# Side chains at the interface of a minibinder and ribosomal protein uL6

The target was the bacterial large ribosomal subunit protein uL6.

Target sequence: MSRIGRLPIEIPAGVDVKVDGSDITVKGPKGELALTVASPIEVKIEEGQVLVTRPDDERDSRALHGLTRTLINNNIIGVTQGYSKGLEVVGTGYRVAQKGSGLEFALGFSHPVSFDPPAGIAFKVEGPKITVEGIDKQLVGEVAANIRKIRPPEPYKGKGIRYEGEQVRRKAGKAGK

Starting binder sequence: GSDDPNDPAAFYMMGRLYIYVQAWKKGEISRAELEAFREEYIEATKHNGFWQRIMERIFKQLQ

In silico complex, binder last:
Amino acid sequence: MSRIGRLPIEIPAGVDVKVDGSDITVKGPKGELALTVASPIEVKIEEGQVLVTRPDDERDSRALHGLTRTLINNNIIGVTQGYSKGLEVVGTGYRVAQKGSGLEFALGFSHPVSFDPPAGIAFKVEGPKITVEGIDKQLVGEVAANIRKIRPPEPYKGKGIRYEGEQVRRKAGKAGK
Amino acid sequence: GSDDPNDPAAFYMMGRLYIYVQAWKKGEISRAELEAFREEYIEATKHNGFWQRIMERIFKQLQ
């Protein structure tokens, strides 16, 4: 049998995967996620595995097959382990605090800035550090990116909100290039 | 524009597309809200034909 379009994903213990036409629901200990598979990709369940198939080797089919496989696998990991993304507030006078379920920032604007989590996202604050948590990898990443956008790191002193471990490109005044 | 299906930045837009589609199917957002996101997606991915085609395929499958 050709391996084209047949790359199985193992379903771990405690995870239930259901396929209803193009709709795939993944349920696990931490919650439930769903996605709609774009044609022409098809998905089915066989012997504890998720099989993602493509009809041909055209560029779009190959790319969409890989994307679909990745999204399903991310959902399986999300409902079992969860995802998190770390950020850090950097700069004298810049700070963050947890305010209810949301965040409140002092970032040098004339006013404090609030950020509320969408459904499925939780924040943890520890000093200048923020952890964005959820089961949906894409949503975690999007929320983290939106937080960073409030005040991205500036190039001279690196002040602002950065991802944990982000290397900020710095300029050194007139000597910087 | 670009046709790169492996663009990491575009991967986040695809994830958002799935979030909005599922929310609409569950009745958590209106069709108008879904269509507003569709327009945002089109603008954000206007330079990438592959991501435009994926969005079009998904919306064709919605009823």
């Amino acid at each position: 049998m050709s391996r084209i379009g047949r790359l199985p994903i193992e379903i771990p213990a405690g995870v239930d995967v259901k396929v209803d036409g193009s709709d795939i629901t993944v349920k696990g200990p931490k919650g439930e996620l769903a996605l709609t598979v774009a044609s022409p990709i098809e998905v089915k369940i066989e012997e504890g595995q998720v099989l993602v198939t493509r009809p041909d080797d055209e560029r779009d089919s190959r790319a969409l097959h890989g994307l679909t496989r990745t999204l399903i696998n991310n959902n399986i990991i999300g409902v079992t382990q969860g995802y998190s993304k770390g950020l850090e507030v950097v700069g004298t006078g810049y700070r963050v605090a947890q305010k209810g379920s949301g965040l409140e920032f002092a970032l040098g604007f004339s006013h404090p800035v609030s950020f509320d989590p969408p459904a499925g996202i939780a924040f943890k604050v520890e000093g200048p550090k923020i952890t964005v948590e959820g089961i949906d990898k894409q949503l975690v990443g999007e929320v983290a990116a939106n937080i960073r956008k409030i005040r991205p790191p500036e190039p001279y002193k690196g002040k602002g909100i950065r991802y944990e471990g982000e290397q900020v490109r710095r300029k050194a005044g007139k000597a910087g290039k | 524009g670009s046709d790169d299906p492996n663009d990491p930045a575009a991967f986040y837009m695809m994830g958002r597309l799935y979030i909005y589609v599922q929310a609409w199917k569950k009745g958590e957002i209106s069709r108008a809200e879904l269509e507003a996101f569709r327009e945002e997606y089109i603008e954000a991915t206007k330079h990438n034909g592959f991501w435009q085609r994926i969005m079009e395929r998904i919306f064709k499958q919605l009823q």

All structures and binding effects described here were predicted by computation, not measured at the bench.

## Polar contacts on helices 1 and 3

The first mutant combined three binder swaps, Pro5 to Ile, Gln22 to Met and Arg57 to Tyr, and was predicted to bind worse than the starting design. Originally, Pro5 in a binder loop rested on the target's Ala63. Gln22 on helix 1 lay against target Ala34 and Leu35 and hydrogen-bonded to Thr36, while Arg57 on helix 3 bonded to the backbone of target Ser39 and formed a salt bridge with Asp60. The mutant could not be placed reliably on the target, and no single swap could be blamed.

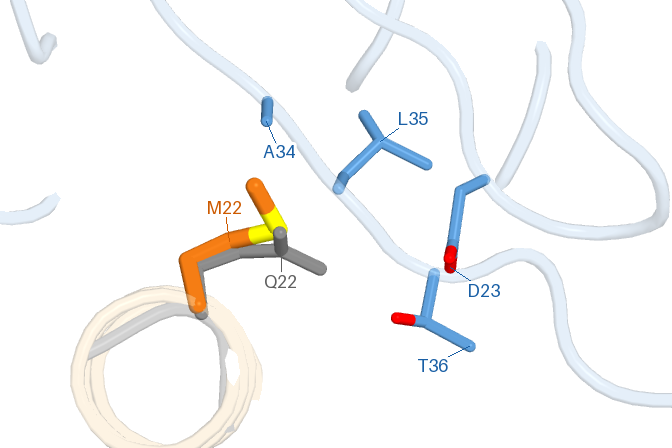
Gln22 to Met, overlaid on the earlier pose, with the old side chain gray, the new one orange, and target Asp23, Ala34, Leu35 and Thr36 blue. In every panel, a dashed line is a polar contact in that particular model; the text counts only contacts that most of the models share.

Swapping only the binder's Arg57 to Val also gave a mutant predicted to bind worse than the start. Valine's side chain offered neither a charge for target Asp60 nor a hydrogen bond for Ser39, but without a dependable pose the cause remained uncertain.

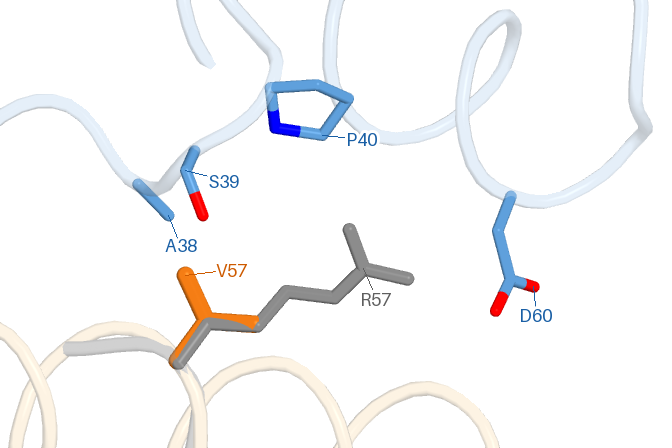
Arg57 to Val, overlaid on the earlier pose, beside target Ser39 and Asp60.

With Arg16 to His on helix 1, the binder was again predicted to bind worse. Arg16 had leaned on the target's Glu142 and paired with its charge. Histidine, shorter and mostly neutral, probably could not sustain that salt bridge, though the mutant's placement was too uncertain to tell.

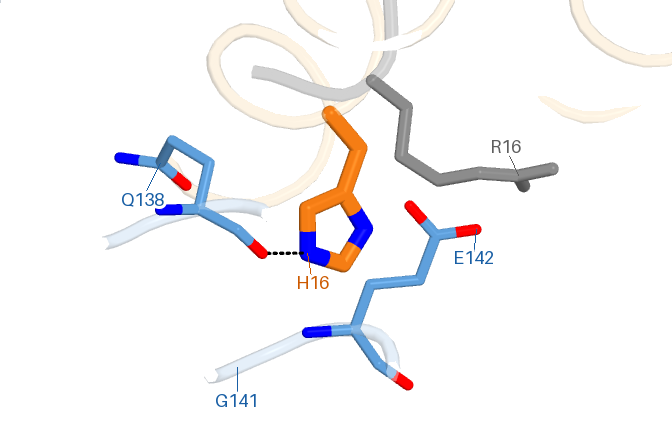
Arg16 to His, near target Gln138, Gly141 and Glu142.

A turn further along the helix, the Ile19 to Arg mutant was predicted to bind better, and it became the best design so far. Isoleucine had sat against target Asp136 and Leu139, whereas arginine made a salt bridge with Glu142. A positive charge apparently suited this acidic patch enough to offset losses elsewhere: binder Phe11 came away from target Leu67 and Thr70, and binder Tyr18 lost its hydrogen bond to the backbone of target Thr36.

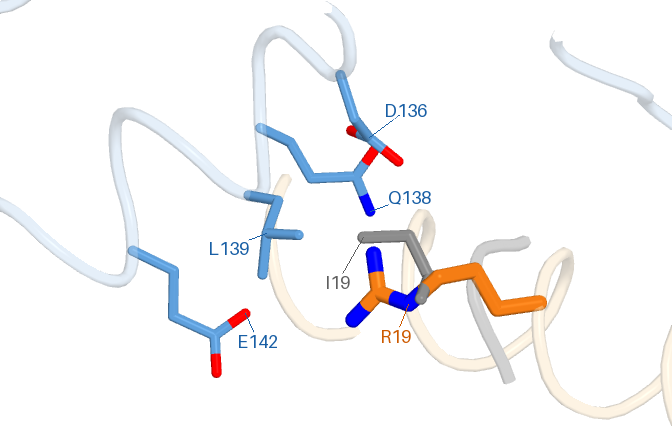
Ile19 to Arg, among target Asp136, Gln138, Leu139 and Glu142.

On that new background, the Arg57 to Tyr mutant was predicted to bind far worse. Here the binder's Arg57 had only grazed target Ser39, Pro40, Asp60 and Leu64. Tyrosine settled against Ser39 and Leu64, while binder Gln61 lost a hydrogen bond to Ser39. These modest changes did not explain so large a drop.

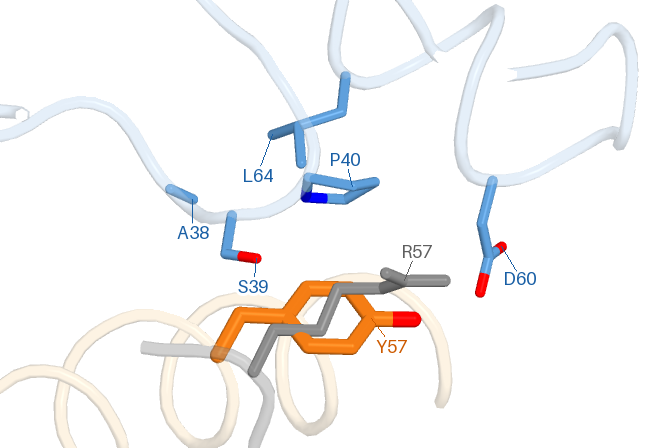
Arg57 to Tyr, beside target Ser39, Pro40, Asp60 and Leu64.

Changing Arg53 to Glu on helix 3 left the binder predicted to bind worse than the best design so far. Arginine had formed a salt bridge with target Asp60, but glutamate found no lasting partner, plausibly because the two acids repelled each other. Binder Tyr12 also let go of target Gly141, and binder Gln61 lost a hydrogen bond to target Ser39.

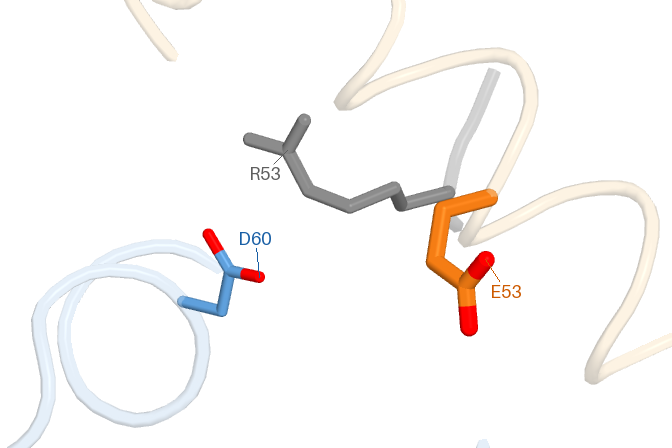
Arg53 to Glu, shown with target Asp60.

## The target strand at Thr36 and the loop beyond it

The next mutant, Tyr18 to Gln on helix 1, was predicted to bind better, and the swap was carried forward with Arg19. The tyrosine had covered target Leu35, Thr36 and Leu71. Glutamine stayed against Leu35 and restored the hydrogen bond to the Thr36 backbone, suggesting that a slim, flexible amide fitted this strand more easily than a ring. Binder Pro5 and Phe11 also regained contact with target Ala63 and Leu67, respectively.

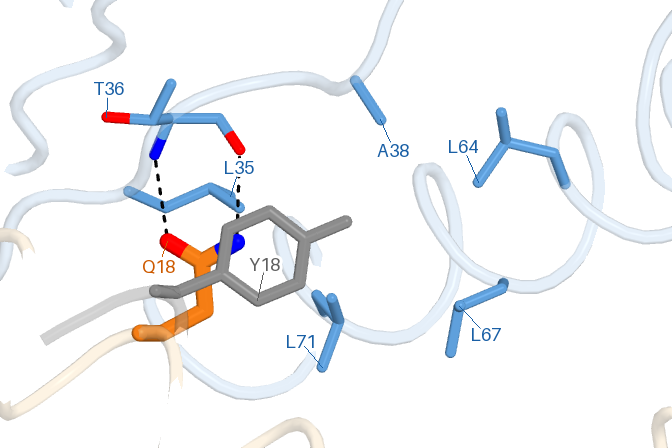
Tyr18 to Gln, with target Leu35, Thr36 and Leu71.

Arg57 to Tyr came up again, now in the Gln18 binder, and this mutant was predicted to bind worse. In this setting arginine had held both the backbone of target Ser39 and the charge of Asp60. Tyrosine traded those polar links for packing against target Ala38, Ser39 and Leu64, seemingly a poor exchange for this side chain, and binder Gln61 again lost a hydrogen bond to Ser39.

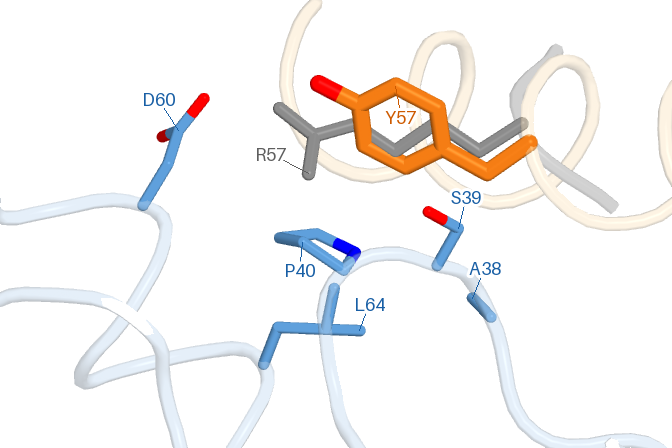
Arg57 to Tyr, with target Ala38, Ser39, Asp60 and Leu64.

Shortening the binder's Gln22 to Ser left predicted binding about the same, so glutamine stayed. Serine only brushed target Ala34, giving up the packing on Leu35 and the hydrogen bond to Thr36, and binder Pro5 slipped off target Ala63. Gains along helix 1 may have compensated: binder Tyr12 met target Ala145, binder Gln18 closed on target Thr36, and binder Arg19 paired with target Asp136.

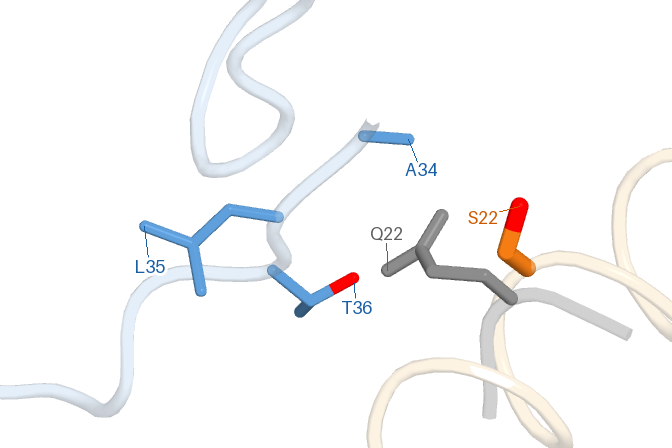
Gln22 to Ser, beside target Ala34, Leu35 and Thr36.

When Arg57 to Val was repeated on the best design so far, the mutant was predicted to bind about equally well and was not kept. Valine lay against target Ala38 and Ser39 without arginine's hydrogen bond or salt bridge, and binder Gln61 loosened its hold on that loop. Meanwhile binder Phe11 reached target Thr70 and binder Arg19 paired with target Asp136. Since the same swap had hurt the starting design, its cost evidently depended on the rest of the binder.

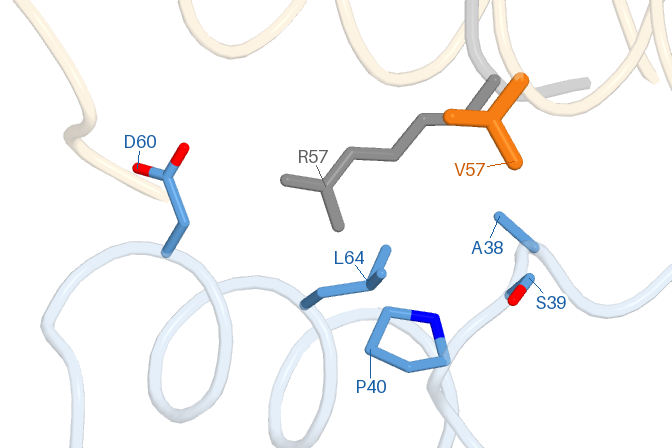
Arg57 to Val, near target Ala38, Ser39 and Asp60.

## The helical faces around target Leu64 and Gln138

Trimming Ile54 to Ala on helix 3 produced a mutant predicted to bind better, which became the best design so far. Isoleucine had pressed on target Leu64, while alanine scarcely reached it or Ala38. Elsewhere, binder Phe11 gained target Thr70, binder Arg19 added a salt bridge to target Asp136, and binder Arg57 settled on target Ala38 while releasing Asp60. The smaller side chain may have let both binder helices seat more comfortably.

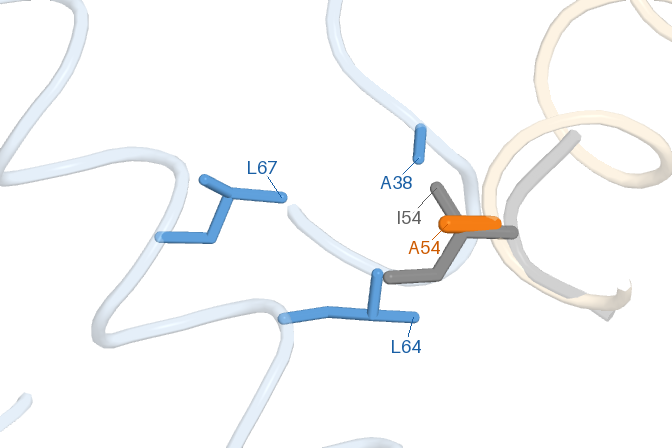
Ile54 to Ala, with target Ala38, Leu64 and Leu67.

Tyr12 to Ala, on helix 1, made little difference to predicted binding, and the best design so far stood. The ring had rested on target Gly141, whereas alanine just skimmed Gln138. Binder Phe11 lost a backbone hydrogen bond to target Gln138, and binder Gln22 and Arg57 came off target Leu35 and Ala38, respectively. Those contacts appeared dispensable here.

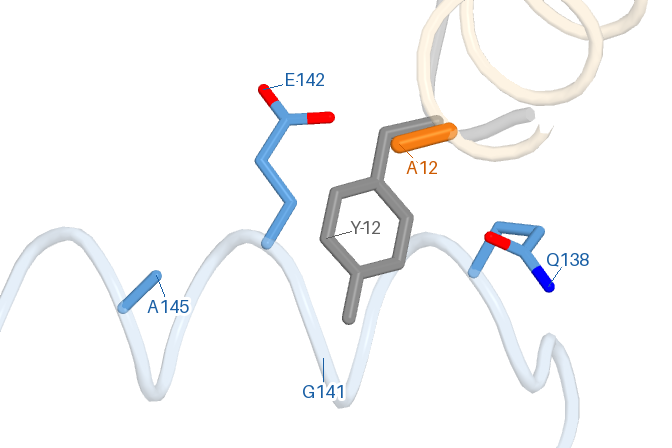
Tyr12 to Ala, near target Gln138, Gly141 and Ala145.

The Arg57 to Phe mutant was likewise predicted to bind about the same, and arginine was retained. Phenylalanine covered the same target residues, Ala38, Ser39 and Leu64, and its own backbone hydrogen-bonded to that of Ser39. Binder Gln61 also met target Thr36. Preserved packing may explain the tolerance, but tyrosine had been tried only while the binder still carried Ile54, so the two rings could not be compared directly.

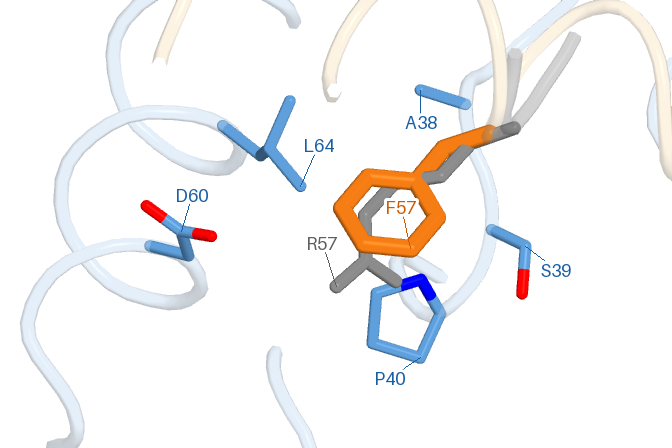
Arg57 to Phe, beside target Ala38, Ser39 and Leu64.

With Phe50 to Ala on helix 3, the binder was predicted to bind far worse. The ring had lain across target Ala63 and Leu64, and alanine managed only a glancing contact with Asp60. The effect spread to helix 1, where Phe11 lost target Gln138 and Arg19 lost its salt bridge to target Asp136. Phe50 probably served as a hydrophobic anchor that helped position the whole binder.

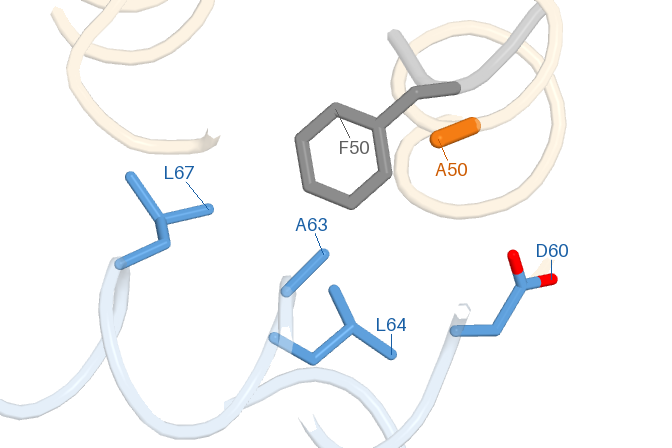
Phe50 to Ala, with target Asp60, Ala63, Leu64 and Leu67.

## From target Thr36 across to Leu67

Reverting the binder's Gln18 to Tyr gave a mutant predicted to bind far worse than the best design so far. Tyrosine kept target Leu35 and Thr36 and added Leu71, but forfeited the hydrogen bond to the Thr36 backbone. Binder Phe11, Arg57 and Ile58 also lost target Thr70, Ala38 and Thr36, respectively. Both directions of this swap thus favored glutamine, perhaps because it satisfied the strand without crowding its neighbors.

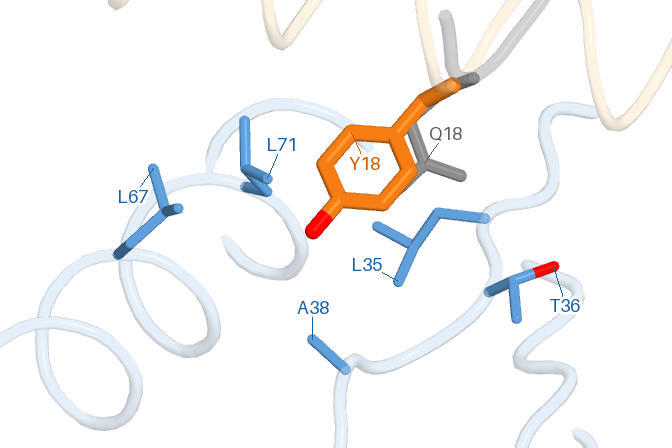
Gln18 to Tyr, beside target Leu35, Thr36 and Leu71.

A mutant combining Tyr12 to Ala, Trp51 to Tyr and Gln61 to Leu was predicted to bind better, and all three binder swaps were carried forward. Ala12 again gave up target Gly141 and hardly reached Gln138. On helix 3, Tyr51 lay on target Leu67 as tryptophan had. Gln61 had hydrogen-bonded to target Ser22 and the backbone of Val37 and Ser39, all of which leucine merely brushed, and binder Arg57 came off target Ala38. These contacts did not account for the gain. Tyr12 to Ala alone had been neutral, and the other swaps were never separated, so none could take the credit.

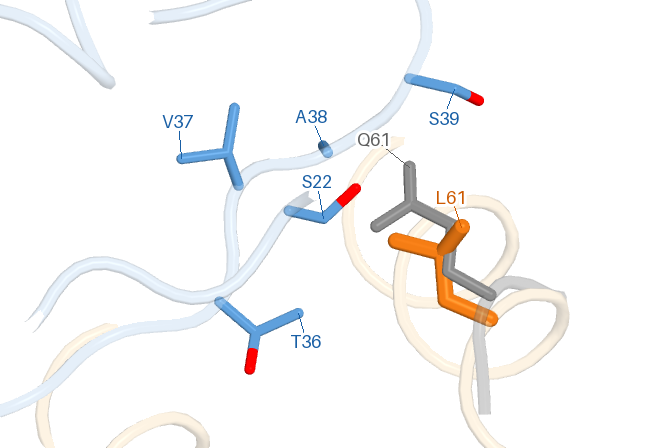
Gln61 to Leu, near target Ser22, Thr36, Val37 and Ser39.

The Phe11 to Tyr mutant, on helix 1, was predicted to bind about as well as the best design so far and was not adopted. Phenylalanine had nestled among target Leu67, Thr70, Leu71 and Gln138, with its backbone bonded to Gln138. Tyrosine kept all but Leu71 and added a hydrogen bond to target Asn74, apparently an even trade.

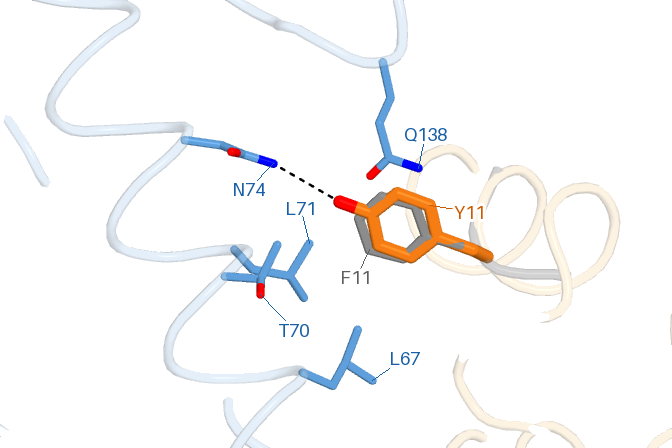
Phe11 to Tyr, among target Leu67, Thr70, Leu71, Asn74 and Gln138.

## The interface as a whole

The best design overall carried Tyr12 to Ala, Tyr18 to Gln, Ile19 to Arg, Trp51 to Tyr, Ile54 to Ala and Gln61 to Leu. It was predicted to bind far better than the start, and its interface was modelled with confidence.

Final binder sequence: GSDDPNDPAAFAMMGRLQRYVQAWKKGEISRAELEAFREEYIEATKHNGFYQRAMERIFKLLQ

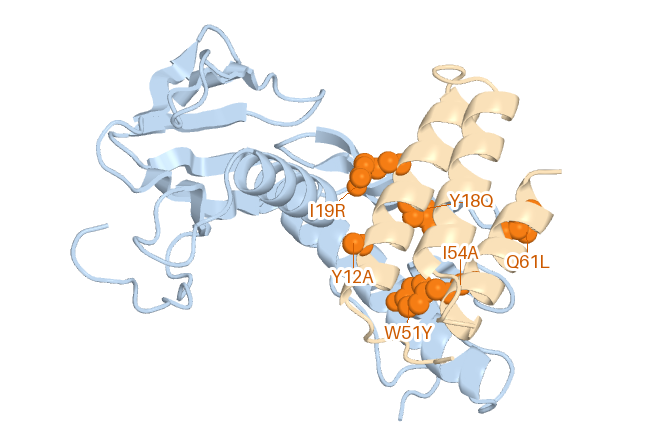
The whole final complex, with the target pale blue, the binder pale orange, and side chains that differ from the start as orange spheres.

The predictions favored a binder with aromatic rings on the target helix running from Ala63 to Leu71: phenylalanine at binder position 50, and phenylalanine or tyrosine at 11. Binder Met14 and Tyr51 added cover over target Leu67, though neither was tested alone. Around this core, they favored arginine at binder positions 16 and 19, facing the acidic patch of target Glu142 and Asp136, and at 53, facing target Asp60. Along the target strand, they preferred glutamine at binder position 18, hydrogen-bonded to the backbone of target Thr36.

More contact did not always mean better predicted binding: alanine beat isoleucine at binder position 54, and positions 12 and 22 tolerated small side chains. Position 57 depended on context, but nothing tried there outdid arginine. The binder choices to avoid, by these predictions, were alanine at 50, an acid at 53, histidine at 16, and tyrosine at 18 or 57.